# Nanobody design against a FeoA domain

The target was a FeoA domain from Bacillota.

Target sequence: MNVAQAKVGVSYIVNKINLTGALERRLEMLGMTSGVKLEVLNKKNHGAVILKVRGTRFAVGREIAEAIEIGGNKDE

Starting nanobody, numbered sequentially along the chain: EVQLVESGGGLVQPGGSLRLSCAASGSTGSIVLKAWYRQAPGKGRELVAGIDFDDITKYADSVKGRFTISRDNAKNTLYLQMNSLRPEDTAVYYCAFSEIYILGGYEMDYWGQGTLVTVSS

Predicted starting complex, target first:
């Protein structure tokens, strides 16, 4: 599943980021790498998703949210 | 990729008005932050106005009440209405977009080439 399909208020584990180049590097600099905890704080009607990774809050649009593959919502 | 092209700059007298346009093309579906910046001769680039995915706007103190940022998502166009122009508003104005918005900060991914605004008597 991906971040665009995720539930608000739930934490997930990042599996894979299907992006390349500068955008992928920007997400990696924010701490978004495989195995890292990702928290979904909010989702907007137009497709933007507000995330928290390693204490940093940031928004991404729908296409980027669709490119972030996540693992299940365990006891986290 | 996103390409940005500004237009609407020119020479205007103090107290006049101009409307800048920024036409965006390419893959704009992930854009969450849009802004206008300007750079006067001999100065650094500064934020003029921004608008985020929730239509929350931010303005530099020097332009509040005179400039208005707006957008038309159907036309993929960002606007800056500049009223009551002053000589100190003379600068190259840049349109900028970002696909990532770190809350509390402005870091932009894509930049236009700029449009010159000259305010001179």
């Amino acid at each position: 599943m991906n971040v665009a399909q995720a539930k608000v208020g739930v934490s997930y584990i990042v599996n894979k980021i299907n992006l390349t180049g500068a955008l992928e590097r920007r997400l990696e600099m924010l701490g978004m790498t495989s195995g890292v905890k990702l928290e979904v704080l909010n989702k907007k009607n137009h497709g933007a998703v507000i995330l928290k990774v390693r204490g940093t809050r940031f928004a991404v649009g729908r296409e980027i949210a669709e490119a972030i593959e996540i693992g299940g919502n365990k006891d986290e | 990729e996103v390409q940005l092209v500004e237009s609407g700059g020119g020479l205007v007298q103090p107290g006049g008005s101009l409307r800048l346009s920024c036409a965006a093309s390419g893959s704009t579906g992930s854009i969450v932050l849009k802004a206008w910046y300007r750079q006067a001769p001999g100065k650094g680039r500064e934020l003029v106005a921004g608008i985020d995915f929730d239509d929350i706007t931010k303005y530099a103190d020097s332009v509040k009440g005179r400039f208005t940022i707006s957008r038309d998502n159907a036309k993929n166009t960002l606007y800056l209405q500049m009223n009551s122009l002053r000589p100190e508003d003379t600068a190259v104005y840049y349109c900028a977009f970002s696909e990532i918005y770190i809350l509390g900060g402005y870091e932009m991914d894509y930049w236009g080439q700029g449009t010159l605004v000259t305010v001179s008597s």

All structures and binding effects were predicted from computer models, and none was measured.

## The target's helices and the CDR2 patch

The first mutant changed binder Ser30 to Arg, Glu99 to Arg and Glu107 to Asp. The old residues lay, respectively, by target Gly61 and Glu63, against Leu23 and Ile64, and in a salt bridge with Arg26. The combination impaired predicted binding. Arg30 paired with target Glu63 and Asp107 kept the bridge, but Arg99 lost Ile64, possibly crowded out by Arg30, which now touched it.

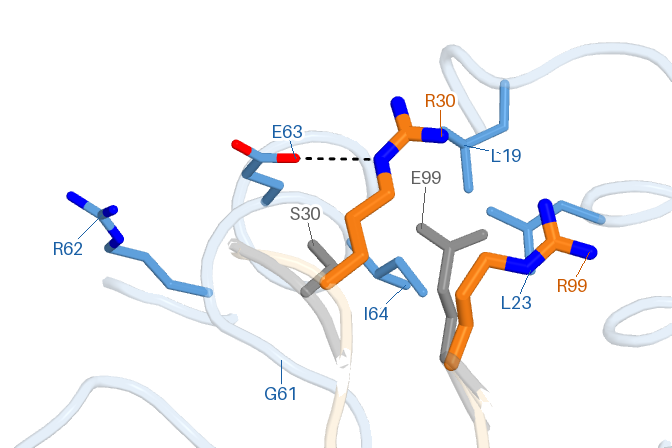
Binder Glu99 to Arg and Ser30 to Arg near target Leu23, Glu63 and Ile64, with old side chains gray, new ones orange and target residues blue. In every panel, a dashed line is a polar contact in that particular model; the discussion ignores those that don't recur across predictions.

Next came Ser30 to Thr, Glu99 to Met and Phe53 to Trp. In CDR2, Phe53 had covered target Lys44, His46, Ala48, Ile50 and Ala59. For predicted binding, these mutations were detrimental. Trp53 lost target His46, Met99 lost Ile64, and hydrogen bonds to Glu63 and Arg26 disappeared, suggesting a poorer fit in several places.

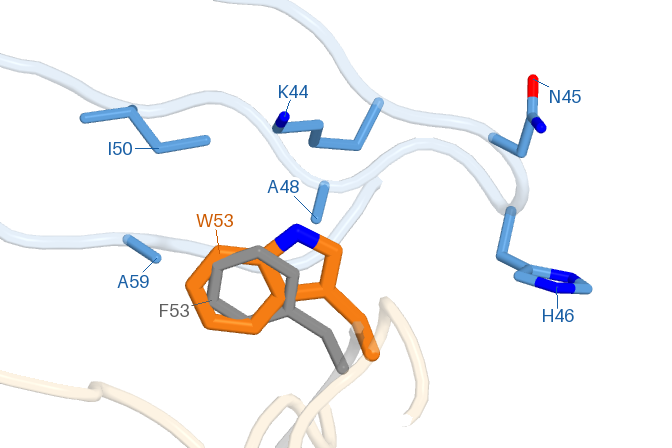
Binder Phe53 to Trp beside target Lys44, His46 and Ile50.

Phe53 to Gly removed that ring, while Asp109 to Gly removed a salt bridge to target Arg26. Predicted binding suffered badly, and the model could not place the nanobody reliably. Losing both nonpolar packing and a charge pair probably left too little to hold it.

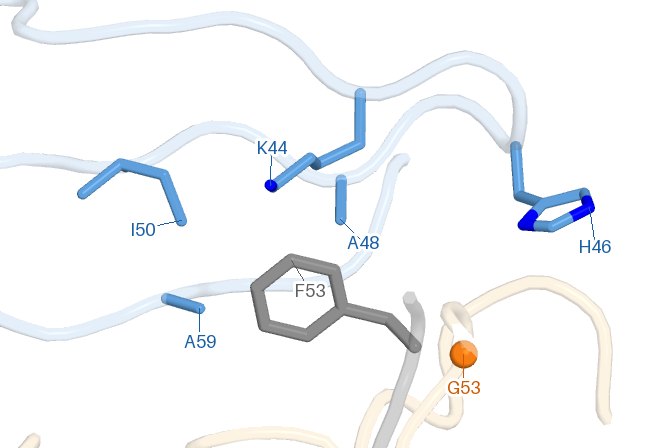
Binder Phe53 to Gly beside target Ala48, Ile50 and Ala59.

Phe53 to Tyr was paired with Tyr101 to Pro, in a CDR3 residue whose backbone bonded to target Ala59. This mutant was a looser predicted binder than the running best. Tyr53 gained a backbone hydrogen bond with target His46, and Pro101 kept the Ala59 contact. However, binder Ser30 and Ser98 lost their bonds to target Glu63 and Arg26, perhaps because proline reshaped the loop.

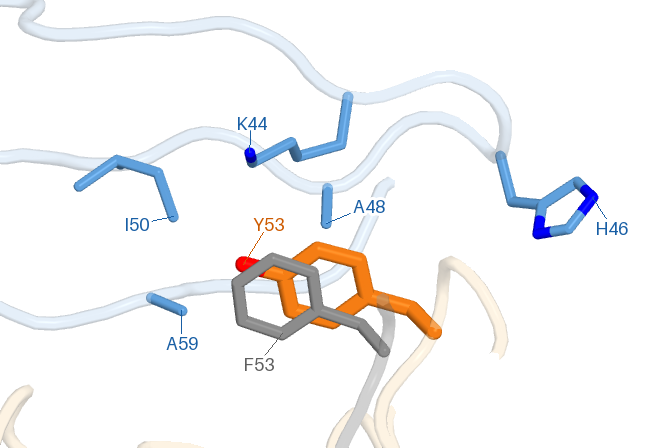
Binder Phe53 to Tyr near target His46 and Ala59.

Val32 to Ile, Asp54 to Ala and Asp109 to Thr altered a contact with target Val60 and salt bridges to Lys44 and Arg26. Together they severely impaired predicted binding. No dependable pose emerged, plausibly because both basic target residues lost an acidic partner.

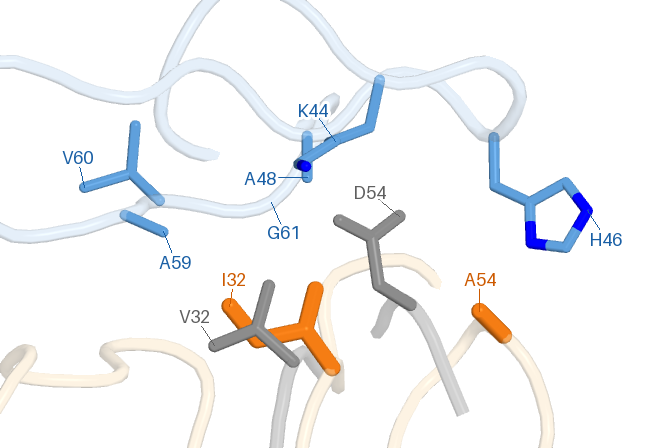
Binder Val32 to Ile and Asp54 to Ala near target Val60 and Lys44.

## CDR3 along the target's strand

The next mutant carried Glu99 to Trp, Ile102 to Gly and Leu103 to Ile. Ile102 had rested on target Leu30, and Leu103 had packed against Arg57 and bonded to its backbone. The predicted effect was detrimental. Trp99 still covered target Leu23 and Ile64, but Gly102 left Leu30 and Ile103 lacked the backbone bond. A flexible glycine may have loosened this stretch.

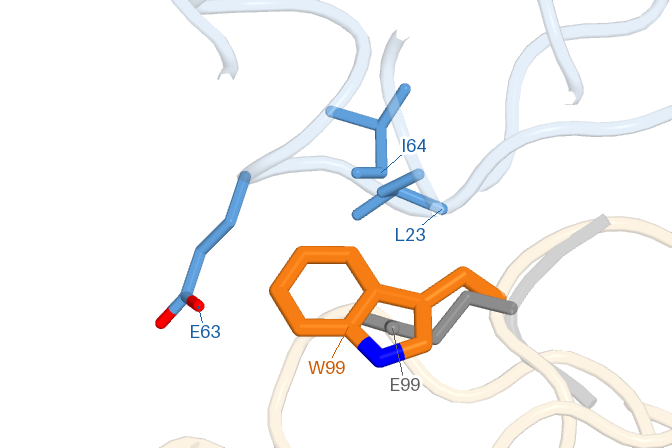
Binder Glu99 to Trp beside target Leu23 and Ile64.

Gly29 to Tyr and Ile102 to Phe put rings where the binder had grazed target Arg62 and rested on Leu30. Predicted binding suffered greatly, with no trustworthy placement. Either ring may have been too bulky.

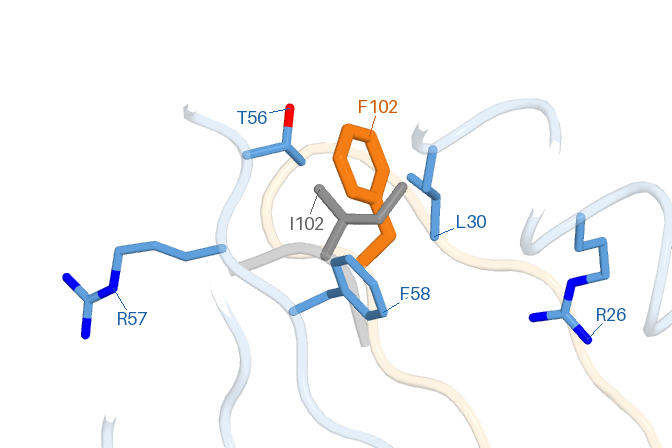
Binder Ile102 to Phe near target Leu30 and Phe58.

Lys34 to Met, at a position without lasting target contact, joined Leu103 to Ile by target Arg57 and Glu107 to Asp by Arg26. The result was a tighter predicted binder and became the running best. Ile103 kept the backbone bond and also reached target Phe58, while Asp107 added a backbone hydrogen bond with Arg26. Met34 made no steady contact. Both contact mutations had appeared in weaker mutants, so their companions seemed to matter.

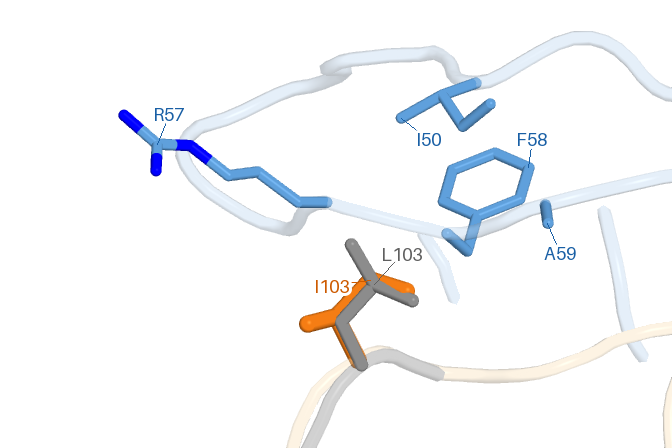
Binder Leu103 to Ile beside target Arg57 and Phe58.

On this new background came Phe53 to Gly, Ile100 to Tyr and Ile103 to Val. Besides the CDR2 patch and the Arg57 contact, these affected Ile100's seat among target Leu23, Arg26, Leu27 and Phe58. They greatly impaired predicted binding. The nanobody docked differently, with Gly53 out of contact, Tyr100 over by target Ile50 and Arg57, and Val103 by Arg26 and Leu27. The missing ring, an oversized tyrosine or both could have dislodged it.

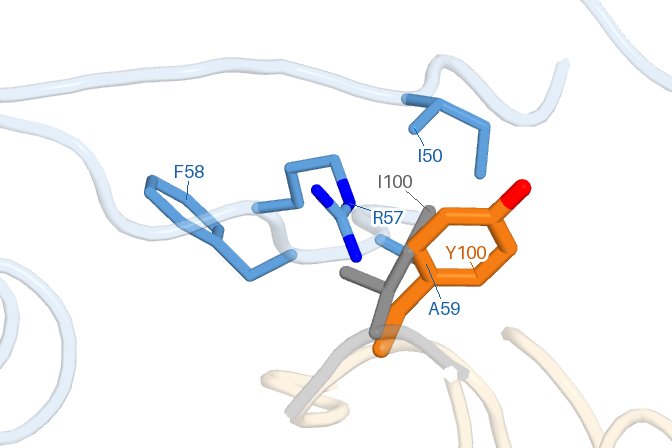
Binder Ile100 to Tyr near target Ile50, Arg57 and Phe58, with the old binder laid onto the new pose.

Val32 to Ile, Ile100 to Leu and Asp109 to Pro revisited target Val60, the Leu27 pocket and the Arg26 salt bridge. For predicted binding the set was neutral, and it was not kept. Ile32 added target Ala59, while Leu100 stayed in the pocket but lost Phe58. Binder Glu99 formed a salt bridge with target Arg26, possibly standing in for Asp109.

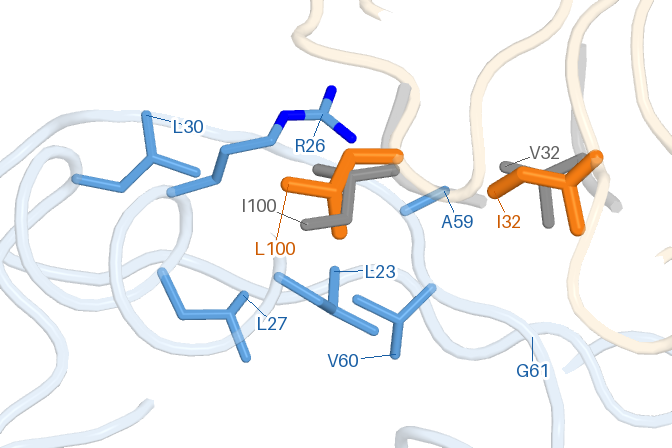
Binder Ile100 to Leu and Val32 to Ile near target Leu27, Ala59 and Val60.

Ile102 to Leu, Ile103 to Phe and Asp107 to Glu changed the residues facing target Leu30, Arg57 and Arg26, respectively. Predicted binding was essentially unaffected. Leu102 and Glu107 kept those partners. Phe103 spread onto target Ile50 and Ala59 but lost the Arg57 backbone bond, perhaps an even trade.

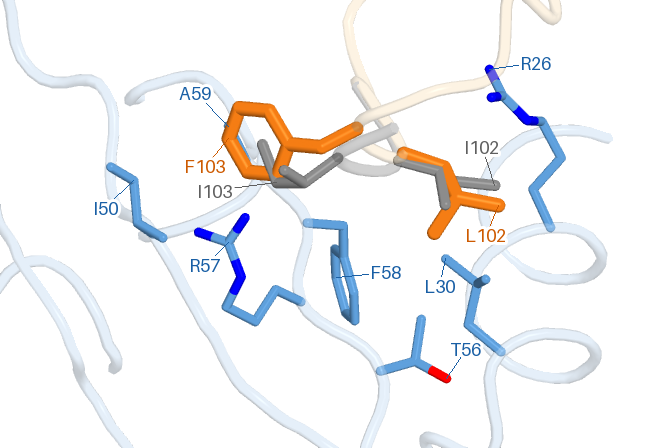
Binder Ile103 to Phe and Ile102 to Leu near target Leu30, Ile50 and Arg57.

Gly29 to Ile and Ile102 to Pro replaced residues that brushed target Glu63 and lay on Leu30. This mutant was predicted to bind about as tightly as the running best. Ile29 packed on target Glu63 and Pro102 still covered Leu30. A new backbone bond to target Gly61 may have offset packing lost at Lys44 and Phe58.

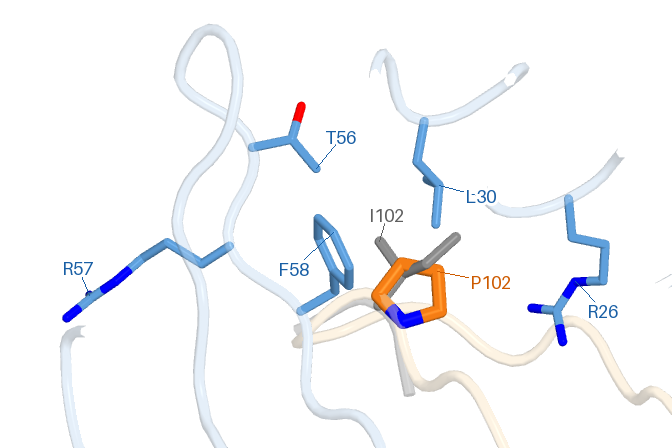
Binder Ile102 to Pro near target Leu30 and Thr56.

## The nonpolar pocket and its polar rim

Ser30 to Leu, Ile100 to His and Asp107 to Tyr affected a hydrogen bond to target Glu63, the Leu27 pocket and a salt bridge to Arg26. They sharply impaired predicted binding, leaving the pose uncertain. The likely problem was a polar ring in a greasy site, combined with lost polar groups around it.

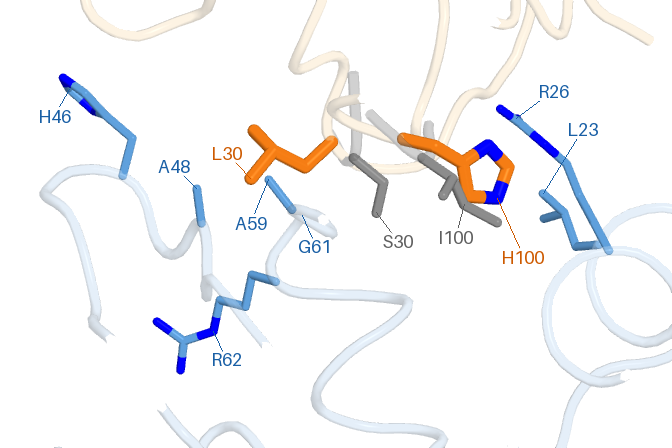
Binder Ile100 to His and Ser30 to Leu near target Leu23, Arg26 and Gly61, laid onto the earlier design's pose.

Phe53 to Tyr returned to the patch around target Ile50, now with Ile102 to Glu over Leu30. The pair was predicted to be beneficial and became the running best. Tyr53 added packing and a backbone hydrogen bond with target His46. Glu102 kept Leu30 and reached Thr56, although binder Asp107 lost its salt bridge. The earlier setback with Tyr53 may therefore have come from Pro101, but neither mutation here was tested alone.

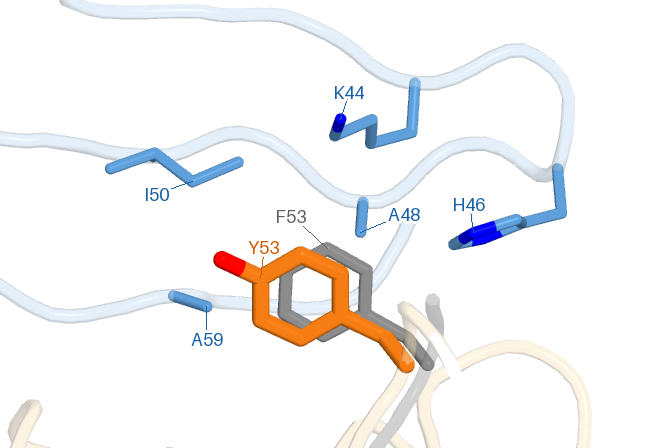
Binder Phe53 to Tyr among target Lys44, His46 and Ile50.

Ser30 to Thr, Glu99 to Phe and Tyr101 to Met followed. Ser30 had bonded to the backbone of target Glu63 and Ile64, Glu99 sat close to the like charge of Glu63, and Tyr101 bonded to Ala59. Predicted binding hardly moved. Thr30 still bonded to target Glu63, and Met101 kept the Ala59 bond, which needs only backbone. Phe99 removed the repulsion, but lost hydrogen bonds to target Arg26 may have cancelled the gain.

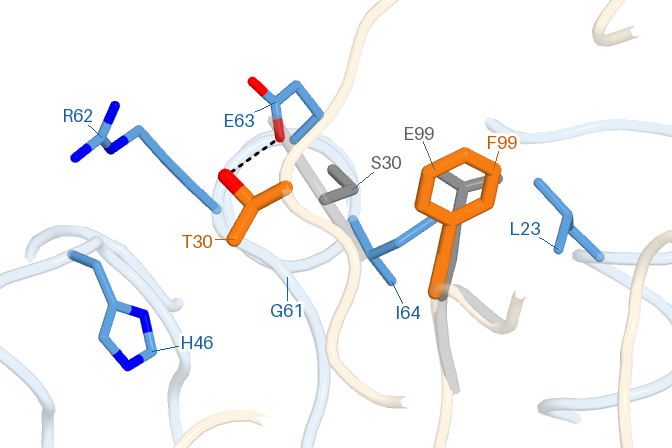
Binder Glu99 to Phe and Ser30 to Thr near target Leu23, Gly61 and Glu63.

Tyr53 to Gln, Asp109 to Leu and Tyr110 to Phe altered the CDR2 patch, the salt bridge to target Arg26 and a faint contact with Leu23. The mutant was a far looser predicted binder than the running best. Gln53 only skimmed target His46, Leu109 touched Arg26 without pairing its charge, and Phe110 made no steady contact. As with glycine, losing the ring at position 53 was a likely cause.

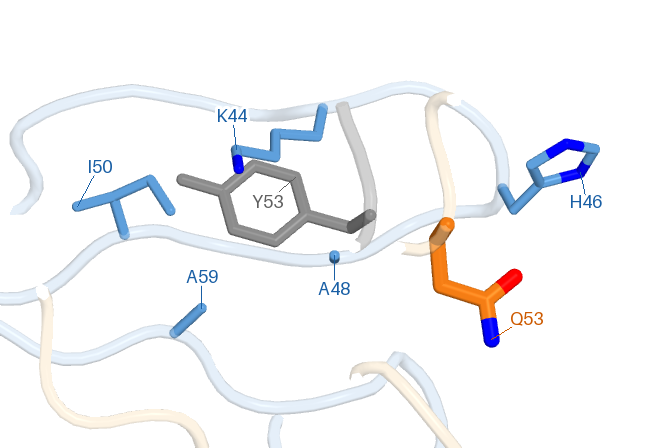
Binder Tyr53 to Gln near target His46, Ala48 and Ile50.

Ser30 to Arg and Glu99 to Arg, both near target Glu63, came with Gly105 to Arg at a position with no lasting contact. They improved predicted binding and were carried forward. Arg30 now bonded to the backbone of target His46, leaving Arg99 on both Leu23 and Ile64, unlike in the first mutant. Relief of the repulsion with target Glu63 may have helped. Arg105 made no steady contact, so its role was unexplained.

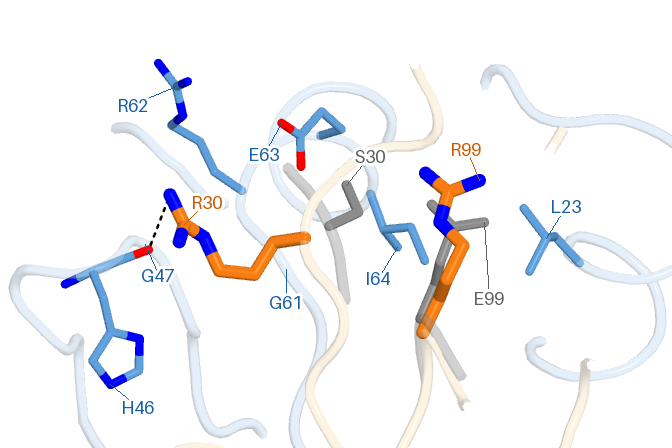
Binder Ser30 to Arg and Glu99 to Arg near target His46, Glu63 and Ile64.

Asp54 to Gly, Glu102 to Lys and Ile103 to Ala changed the partners of target Lys44, of Leu30 and Thr56, and of Arg57 and Phe58. For predicted binding this was strongly detrimental. The salt bridge to target Lys44 vanished and Ala103 no longer reached Phe58. Lys102 gained contacts but brought positive charge to an already basic face, which may have added to the cost.

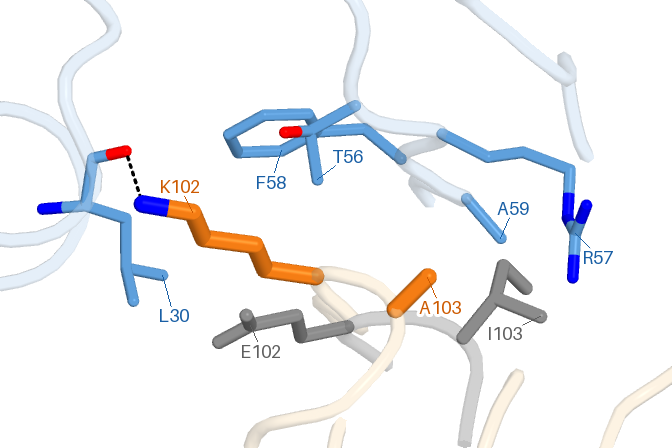
Binder Glu102 to Lys and Ile103 to Ala near target Leu30, Arg57 and Phe58.

## The whole interface

The overall best was the mutant that introduced Arg30, Arg99 and Arg105, having inherited Met34, Tyr53, Glu102, Ile103 and Asp107. It was predicted to bind far better than the starting nanobody, with moderate confidence in the modelled interface.

Final sequence: EVQLVESGGGLVQPGGSLRLSCAASGSTGRIVLMAWYRQAPGKGRELVAGIDYDDITKYADSVKGRFTISRDNAKNTLYLQMNSLRPEDTAVYYCAFSRIYEIGRYDMDYWGQGTLVTVSS

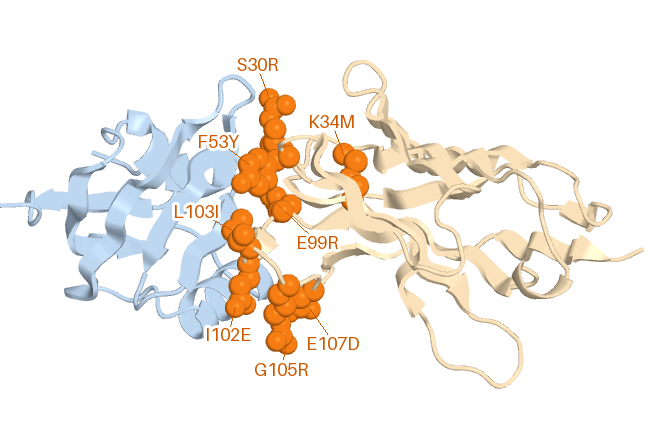
The final complex, with the target pale blue, the binder pale orange and side chains that differ from the start as orange spheres.

Because mutations always came in groups, single-position preferences remained inferences. The predictions favored Tyr or Phe at binder position 53, over target Ala48, Ile50 and Ala59, and Ile or Leu at 100, against target Leu27. They favored a sizeable nonpolar residue at 103 and a CDR3 backbone able to bond with target Arg57 and Ala59. Acids suited binder position 54, facing target Lys44, and positions 107 and 109, facing Arg26, although Pro109 was tolerated when Glu99 supplied a bridge. Position 102 accepted Ile, Leu, Pro or Glu over target Leu30. Arginines at 30 and 99 were favored in one setting only, where Arg99 stayed on target Ile64.

The predictions argued against losing the ring at binder position 53 or the acid at 54, placing Tyr or His at 100, shrinking 103, and putting Gly, Phe or Lys at 102.